# Substitutions in a minibinder against a Bacillaceae DUF1798 family protein

Target, a DUF1798 family protein from Bacillaceae (possibly one domain of it): MQEFLRLTENILKQDVEAMYHRYFYERKFDRKNYDDFNLMKEEATPIFDKIEKWEKDANQIVHKLPLFPNQIKNTLDNLEIMILHSYFNDVRKKRFMELYQSVKYNMNLILDEHMTE

Starting binder, 69 residues: MTREEAIRRLVEFLERNGVTERLQEDAVSFVLVARSEEDIEEIAELFRSPLSKVRPEFVEALREVLRAQ

Predicted complex (target, then binder):
């Protein structure tokens, strides 16, 4: 449980906030540029590794979480979209914010319930 | 086979495996910029969670696009 909560907090406060910052404030990567493609792969691979571990750990303890299994899957799907589109910025701002708020809501449900228990 | 047909096969594979339309478009854009087999393996790593049980088939679908003319 404690390791899972630390992982959840790290993803939310480090990686998700970095995606937000990248989407709004950093240069837009070009999907046809090979150097941008390589840089995106290099930076994103560790984030994909981390969220894969998060999903596996969450599913093992889902009965202790304030989430249904489909909310875990939806959170992972949203994270995958956010990672990629934070670099290429080709989803609309409203859509990116919907993904961001959904991920934050679900992860904060986990953190708030277990931080108060 | 043609590149267009290889892309169609890739998209059909992704769709039947539950990959969202946006992630389908991402996979196509990445394979079109790819230049090597290593690039294909790295693309596969970005989608490994939704495709973990069908990874060899995904890699082959990507390779077909890379090799198609």
């Amino acid at each position: 449980m404690q390791e899972f909560l630390r992982l959840t907090e790290n993803i939310l406060k480090q990686d998700v906030e970095a995606m937000y910052h990248r989407y709004f404030y950093e240069r837009k990567f070009d999907r046809k540029n090979y150097d941008d493609f390589n840089l995106m792969k290099e930076e994103a691979t560790p984030i994909f590794d981390k969220i894969e571990k998060w999903e596996k750990d969450a599913n093992q303890i889902v009965h202790k979480l304030p989430l249904f299994p489909n909310q875990i899957k939806n959170t992972l799907d949203n994270l995958e979209i956010m990672i990629l589109h934070s670099y290429f910025n080709d989803v609309r701002k409203k859509r990116f914010m919907e993904l961001y708020q959904s991920v934050k809501y679900n992860m904060n449900l986990i953190l708030d319930e277990h931080m108060t228990e | 086979m043609t590149r267009e047909e290889a892309i169609r096969r890739l998209v059909e594979f992704l769709e039947r495996n539950g990959v969202t339309e946006r992630l389908q478009e991402d996979a196509v854009s990445f394979v079109l910029v790819a230049r090597s087999e290593e690039d294909i393996e790295e693309i596969a790593e970005l989608f490994r969670s939704p495709l973990s049980k069908v990874r060899p088939e995904f890699v082959e679908a990507l390779r077909e696009v890379l090799r198609a003319q």

The site was mostly helical. The target's Y34, F37, M40, F48, I81, L84 and F88 offered a largely nonpolar surface, accompanied by the charged R31, K41, D49 and E52. The binder faced it with helices 2 and 3 and their adjoining loops.

All structures and outcomes here were computed, with each design judged at its predicted interface, and none was measured. Each variant was built on and compared with the best design so far, called the template.

## R to L at position 35

Replacing R with L at position 35 gave a large predicted loss. In the starting binder, this residue lay in the loop between helices 2 and 3, against the target's Y34. Leucine lacks arginine's reach and its flat, charged end, which may suit an aromatic neighbour, but the variant could not be placed reliably enough to check this.

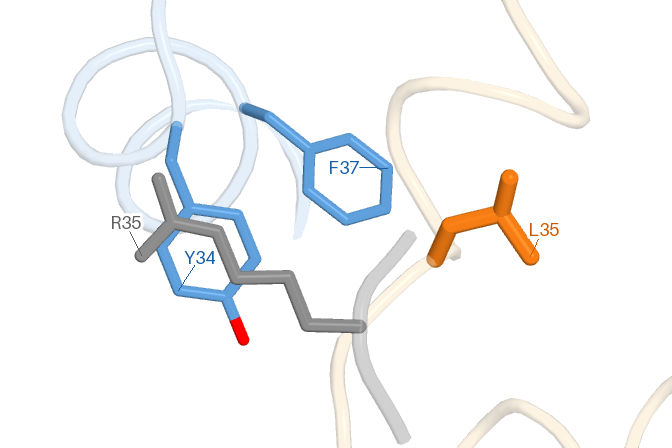
R to L at position 35, overlaid on the template's pose, with the old side chain gray, the new one orange and the target's Y34 and F37 blue. Each close-up shows one of several predicted models, with close polar atoms joined by dashes; only those that persist from model to model count as bonds in the text.

## P to E at position 50

P to E at position 50 also led to a large predicted loss. The loop proline had only grazed the target's E80, and the variant had no dependable pose. Repulsion between the glutamates or a more flexible loop could have been responsible.

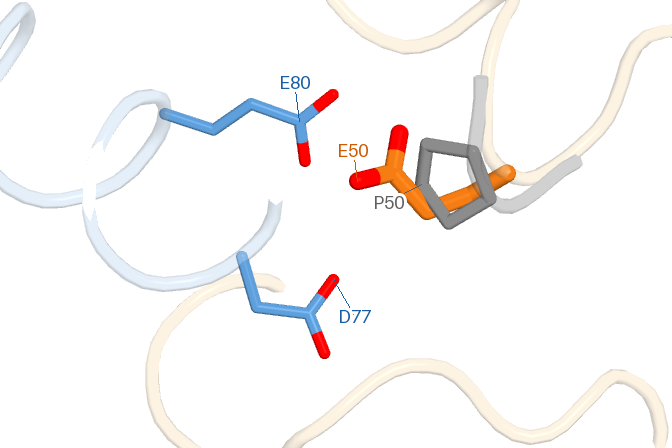
P to E at position 50, with the target's D77 and E80.

## F to I at position 30 and D to E at position 39

Together, F to I at position 30 and D to E at position 39 produced a large predicted loss. From helix 2, the binder's F30 had nestled among the target's F37, M40, L84 and F88. From helix 3, D39 had rested against the target's Y34 and F37, hydrogen-bonded to Y34 and formed a salt bridge with K41. The new complex was too uncertain to interpret, and the cost of removing the ring could not be separated from that of lengthening the acid.

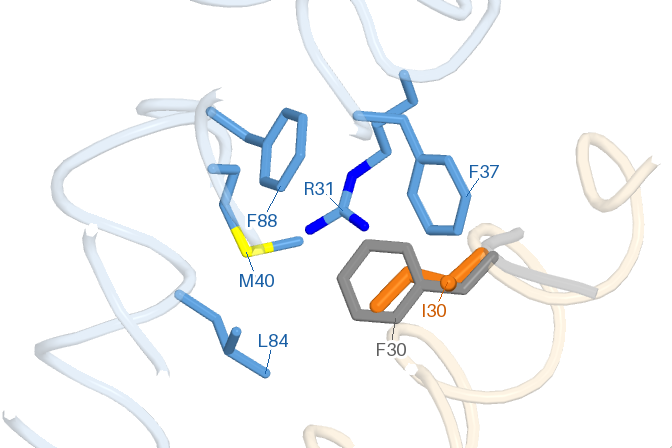
F to I at position 30, overlaid on the template's pose, with the target's F37, M40, L84 and F88.

## V to K at position 33

A large predicted loss followed V to K at position 33. This helix 2 valine had fitted against the target's K32, Y34 and F37. A long, positive side chain is probably ill suited to a spot between aromatic rings and another lysine, though no trustworthy pose emerged to show it.

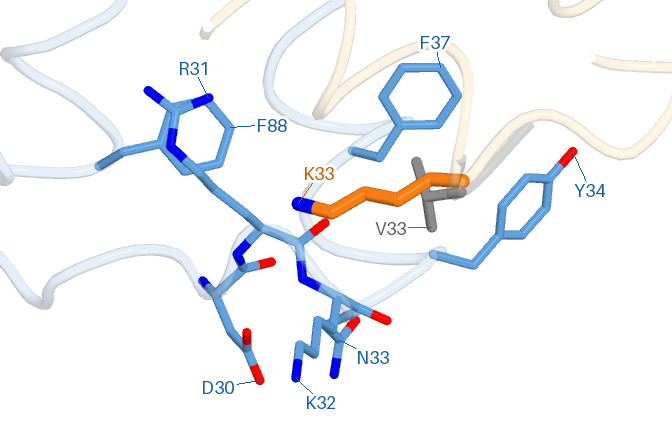
V to K at position 33, overlaid on the template's pose, with the target's K32, Y34 and F37.

## E to G at position 42

E to G at position 42 brought a predicted gain, and the variant became the template. The helix 3 glutamate had leaned on the target's K41 and formed a salt bridge with it, whereas glycine hardly reached it. The contacts did not explain why giving up that bridge helped.

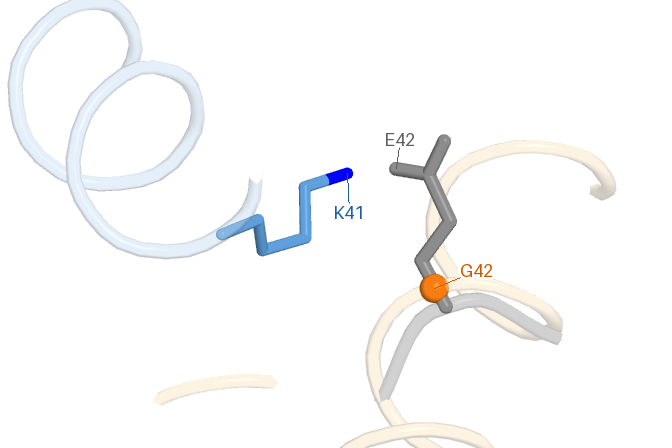
E to G at position 42, beside the target's K41.

## R to F at position 22, D to R at position 39 and R to K at position 48

Combining R to F at position 22, D to R at position 39 and R to K at position 48 caused a large predicted loss. In the new template, R22 on helix 2 had lain near the like charge of the target's R31, touched and hydrogen-bonded to its H85, and paired with its D90. The binder's R48, on helix 3, had formed salt bridges with the target's D49 and E52. Reversing the charge at position 39 plausibly turned attraction to the target's K41 into repulsion, but with several substitutions and no reliable pose, the cause stayed open.

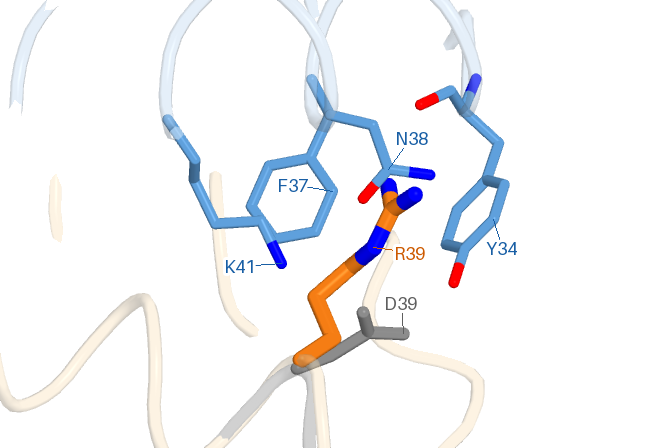
D to R at position 39, overlaid on the template's pose, with the target's Y34, F37 and K41.

## R to I at position 22 and D to W at position 26

With R to I at position 22 and D to W at position 26, the prediction was essentially unchanged, and the template was kept. Isoleucine retained only the packing against the target's H85. On helix 2, D26 had formed a salt bridge with the target's R31 and touched its L84. Tryptophan spread across the target's R31, I81, L84 and H85 and hydrogen-bonded to D90, while the binder's S29 lost its hydrogen bond to the target's R31. Broader packing may have offset the missing polar contacts.

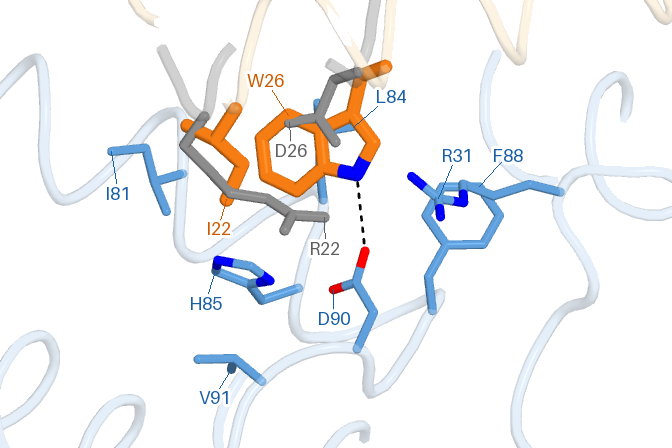
D to W at position 26 and R to I at position 22, with the target's R31, I81, L84, H85 and D90.

## F to Y at position 30, R to F at position 35 and D to V at position 39

The variant carrying F to Y at position 30, R to F at position 35 and D to V at position 39 showed a large predicted loss. Its placement on the target was uncertain. Tyrosine added a hydroxyl where F30 had met nonpolar side chains, phenylalanine replaced the arginine beside the target's Y34, and valine could not supply D39's hydrogen bond or salt bridge. Any of these might have mattered.

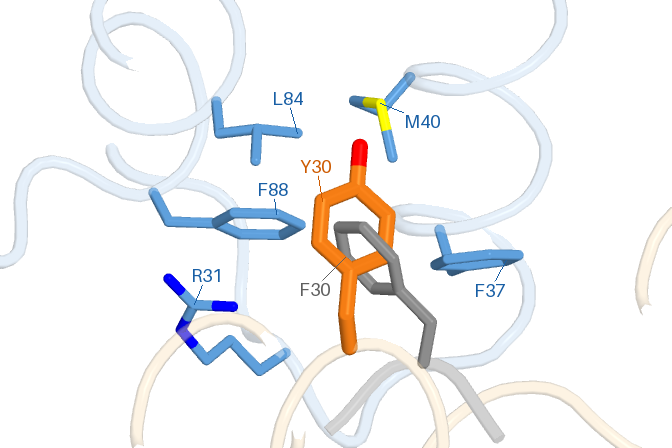
F to Y at position 30, with the target's F37, M40, L84 and F88.

## F to L at position 30 and R to K at position 35

F to L at position 30, paired with R to K at position 35, resulted in a large predicted loss. Leucine still reached the target's F37 and F88 but no longer its M40 or L84. Lysine stayed against the target's Y34, and the binder's L23 picked up contact with the target's E80. Poorer filling around position 30 seemed the likelier cause, although the lysine could have contributed.

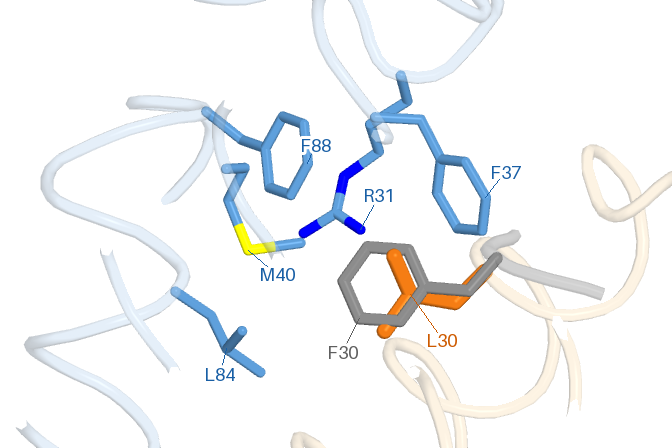
F to L at position 30, with the target's F37, M40, L84 and F88.

## E to Q at position 41

E to Q at position 41 made no appreciable difference to the prediction, so the template stayed. Neither side chain at this helix 3 position held a steady contact with the target. Elsewhere, the binder's L23 came to rest against the target's E80.

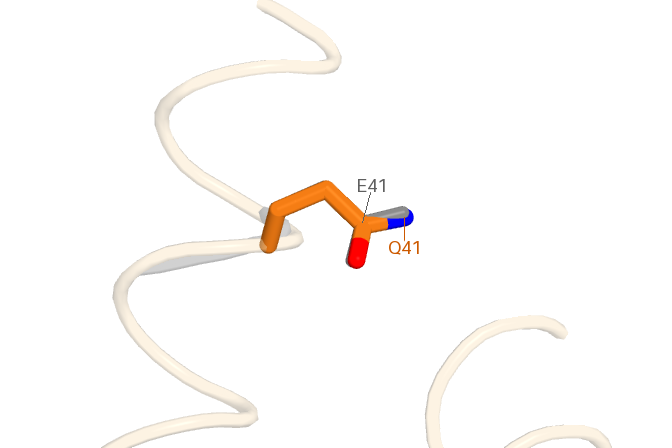
E to Q at position 41, with no target residue near enough to draw.

## R to Q at position 22, D to E at position 26 and V to F at position 33

A predicted loss came with R to Q at position 22, D to E at position 26 and V to F at position 33. Glutamine traded arginine's contacts for packing against the target's I81, and glutamate preserved those with the target's R31 and L84. Phenylalanine touched only the target's K32, giving up Y34 and F37.

The binder also shifted. Despite some new contacts, its F30 left the target's M40, and the target's Y34 lost both the packing from R35 and the hydrogen bond from D39 of the binder. The ring at position 33 may have been too bulky, but it was not tested alone.

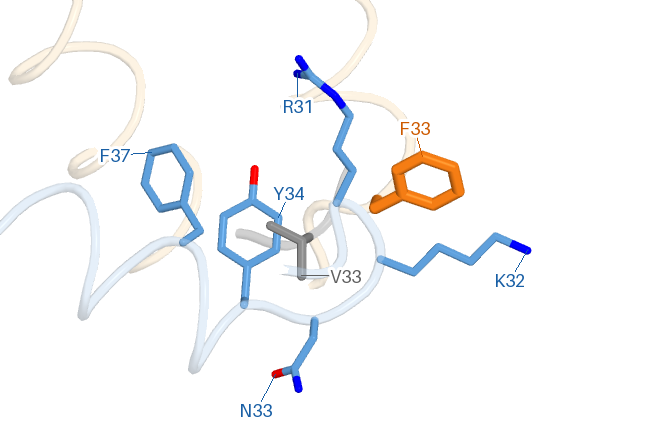
V to F at position 33, with the target's K32, Y34 and F37.

## R to V at position 22 and I to F at position 43

R to V at position 22 with I to F at position 43 gave a large predicted loss. Valine touched the target's H85 without arginine's polar bonds, and phenylalanine on helix 3 met the target's F37, as isoleucine had. The binder's S29 lost its hydrogen bond to the target's R31, while its S49 gained contacts with the target's L76 and E80. Since isoleucine at position 22 had been tolerated in another combination, suspicion fell more on the ring at position 43.

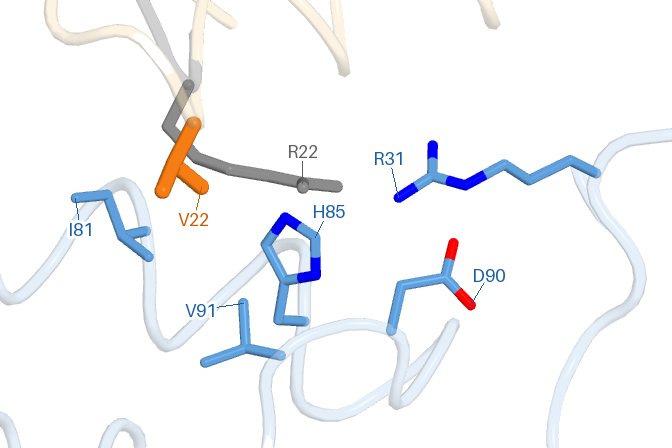
R to V at position 22, with the target's R31, H85 and D90.

## R to P at position 22 and E to D at position 37

R to P at position 22 and E to D at position 37 yielded a predicted gain, and both passed into the template. Proline only brushed the target's H85, abandoning the hydrogen bond there and the salt bridge to D90, but it also removed a positive charge near the target's R31. The binder's L23 gained packing against the target's E80, and position 37, on helix 3, had no stable target contact before or after. These contacts offered no clear explanation, and neither substitution could be credited alone.

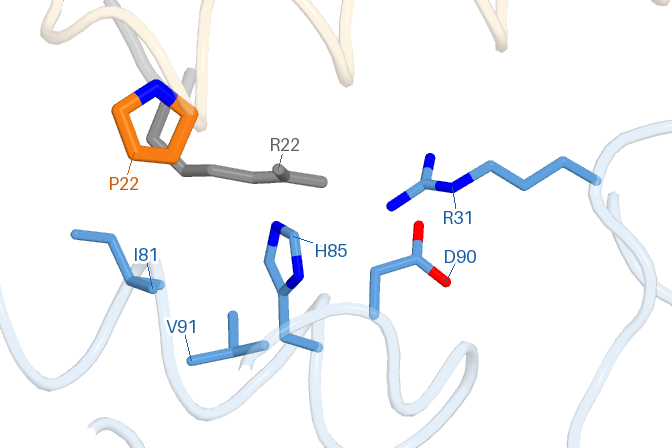
R to P at position 22, with the target's R31, H85 and D90.

## T to D at position 20, P to L at position 22 and E to Q at position 41

The combination of T to D at position 20, P to L at position 22 and E to Q at position 41 made a predicted gain and became the template. The loop threonine had scarcely met the target's I81, whereas aspartate settled against it. Leucine reached the target's I81, H85 and V91, well beyond proline's light touch. Fuller coverage of this patch probably helped, as the glutamine again made no steady contact and had been neutral by itself.

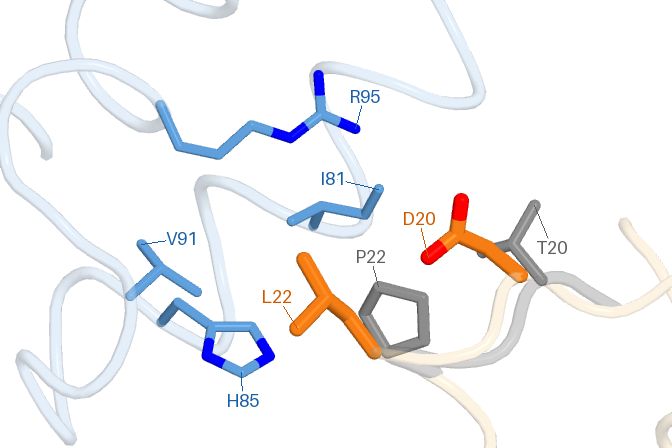
P to L at position 22 and T to D at position 20, with the target's I81, H85, V91 and R95.

## R to E at position 35

Changing R to E at position 35 brought a large predicted loss. Glutamate did not maintain the contact with the target's Y34. Packing also fell away between the binder's S29, F30 and V33 and the target's R31, M40 and F37, respectively. This suggested that the loop arginine helped to seat helix 2.

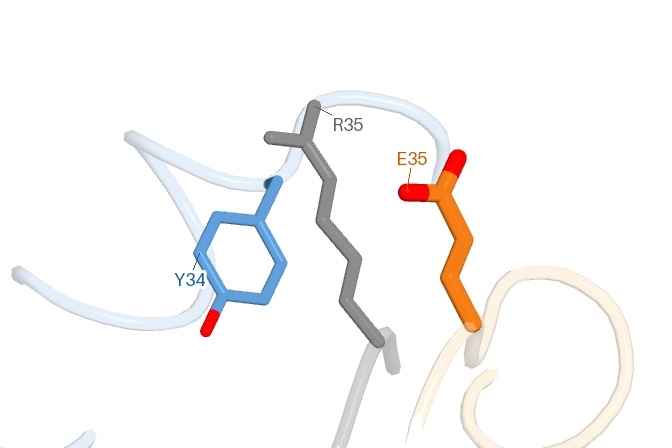
R to E at position 35, with the target's Y34.

## V to M at position 33

For V to M at position 33, the result was a predicted loss. Methionine kept valine's partners and added the target's R31 and N33. However, the binder's S29 stopped packing against the target's R31, and its E45 came near the like-charged D49 of the target. As with lysine and phenylalanine, a larger side chain seemed to fit less well here, even though this one touched more of the target.

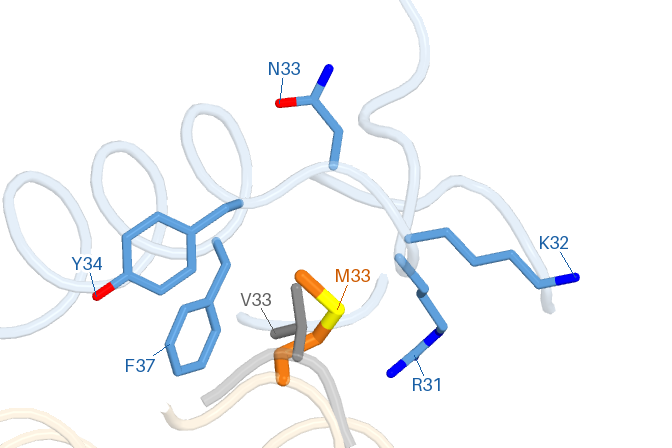
V to M at position 33, with the target's R31, K32, N33, Y34 and F37.

## I to Y at position 43

I to Y at position 43 produced a large predicted loss. Tyrosine still met the target's F37, but the binder's F30 lost the target's M40 and L84, and the binder's S29 lost its hydrogen bond to the target's R31. New backbone hydrogen bonds from the binder's R48 and S49 to the target's E80 did not compensate. The ring may have wedged helix 2 away, consistent with the earlier phenylalanine variant at this position.

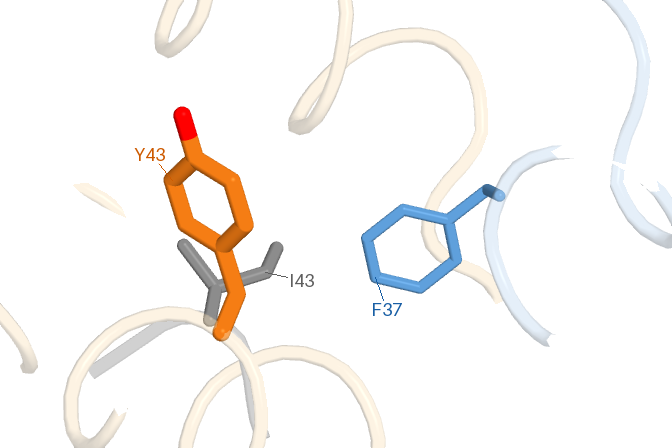
I to Y at position 43, with the target's F37.

## F to S at position 30

Substituting S for F at position 30 led to a large predicted loss. Serine touched only the target's F37, with M40, L84 and F88 out of its reach. A small polar side chain apparently could not fill this nonpolar space.

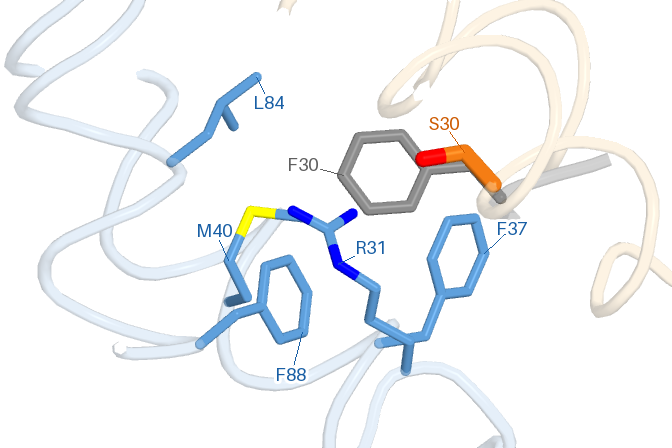
F to S at position 30, with the target's F37, M40, L84 and F88.

## D to P at position 26, A to R at position 34 and L to V at position 46

A large predicted loss accompanied D to P at position 26, A to R at position 34 and L to V at position 46. In the template, D26 had engaged the target's R31, L84 and H85, the loop residue A34 had grazed the target's F37, and L46 on helix 3 had covered the target's M40 and F48. No convincing pose was found. Proline could have distorted helix 2, arginine could have crowded the loop, or valine could have been too short.

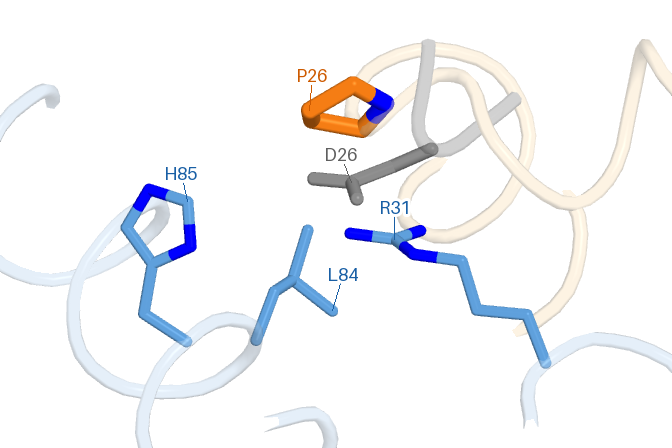
D to P at position 26, with the target's R31, L84 and H85.

## The final design and what the predictions favor

The best design combined T to D at position 20, R to L at position 22, E to D at position 37, E to Q at position 41 and E to G at position 42. It showed a large predicted gain over the start and a confidently modelled interface.

Final binder: MTREEAIRRLVEFLERNGVDELLQEDAVSFVLVARSDEDIQGIAELFRSPLSKVRPEFVEALREVLRAQ

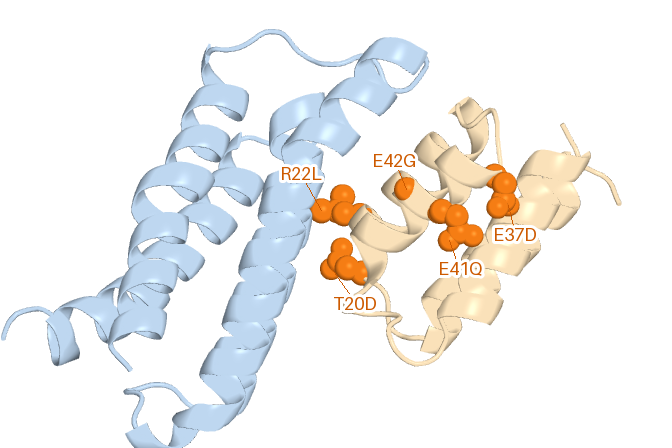
The final complex, with the target pale blue, the binder pale orange and the side chains that differ from the start as orange spheres.

The predictions favor a binder with phenylalanine at position 30, filling the space among the target's F37, M40, L84 and F88. Around it, they favor compact, branched side chains at the binder's V33 and I43 against the target's F37, and arginine at position 35 against the target's Y34. Leucine at position 22 with aspartate at position 20 is favored near the target's I81, on joint evidence only, and glycine is preferred to glutamate at position 42.

The best model also keeps the binder's acidic D26 and D39 opposite the target's R31 and K41, the binder's L46 on the target's M40 and F48, and the binder's R48 opposite the target's D49 and E52, though none of these was varied alone. The predictions argue against shrinking position 30, enlarging position 33, putting an aromatic ring at position 43, using leucine or glutamate at position 35, or exchanging the proline at position 50 for glutamate.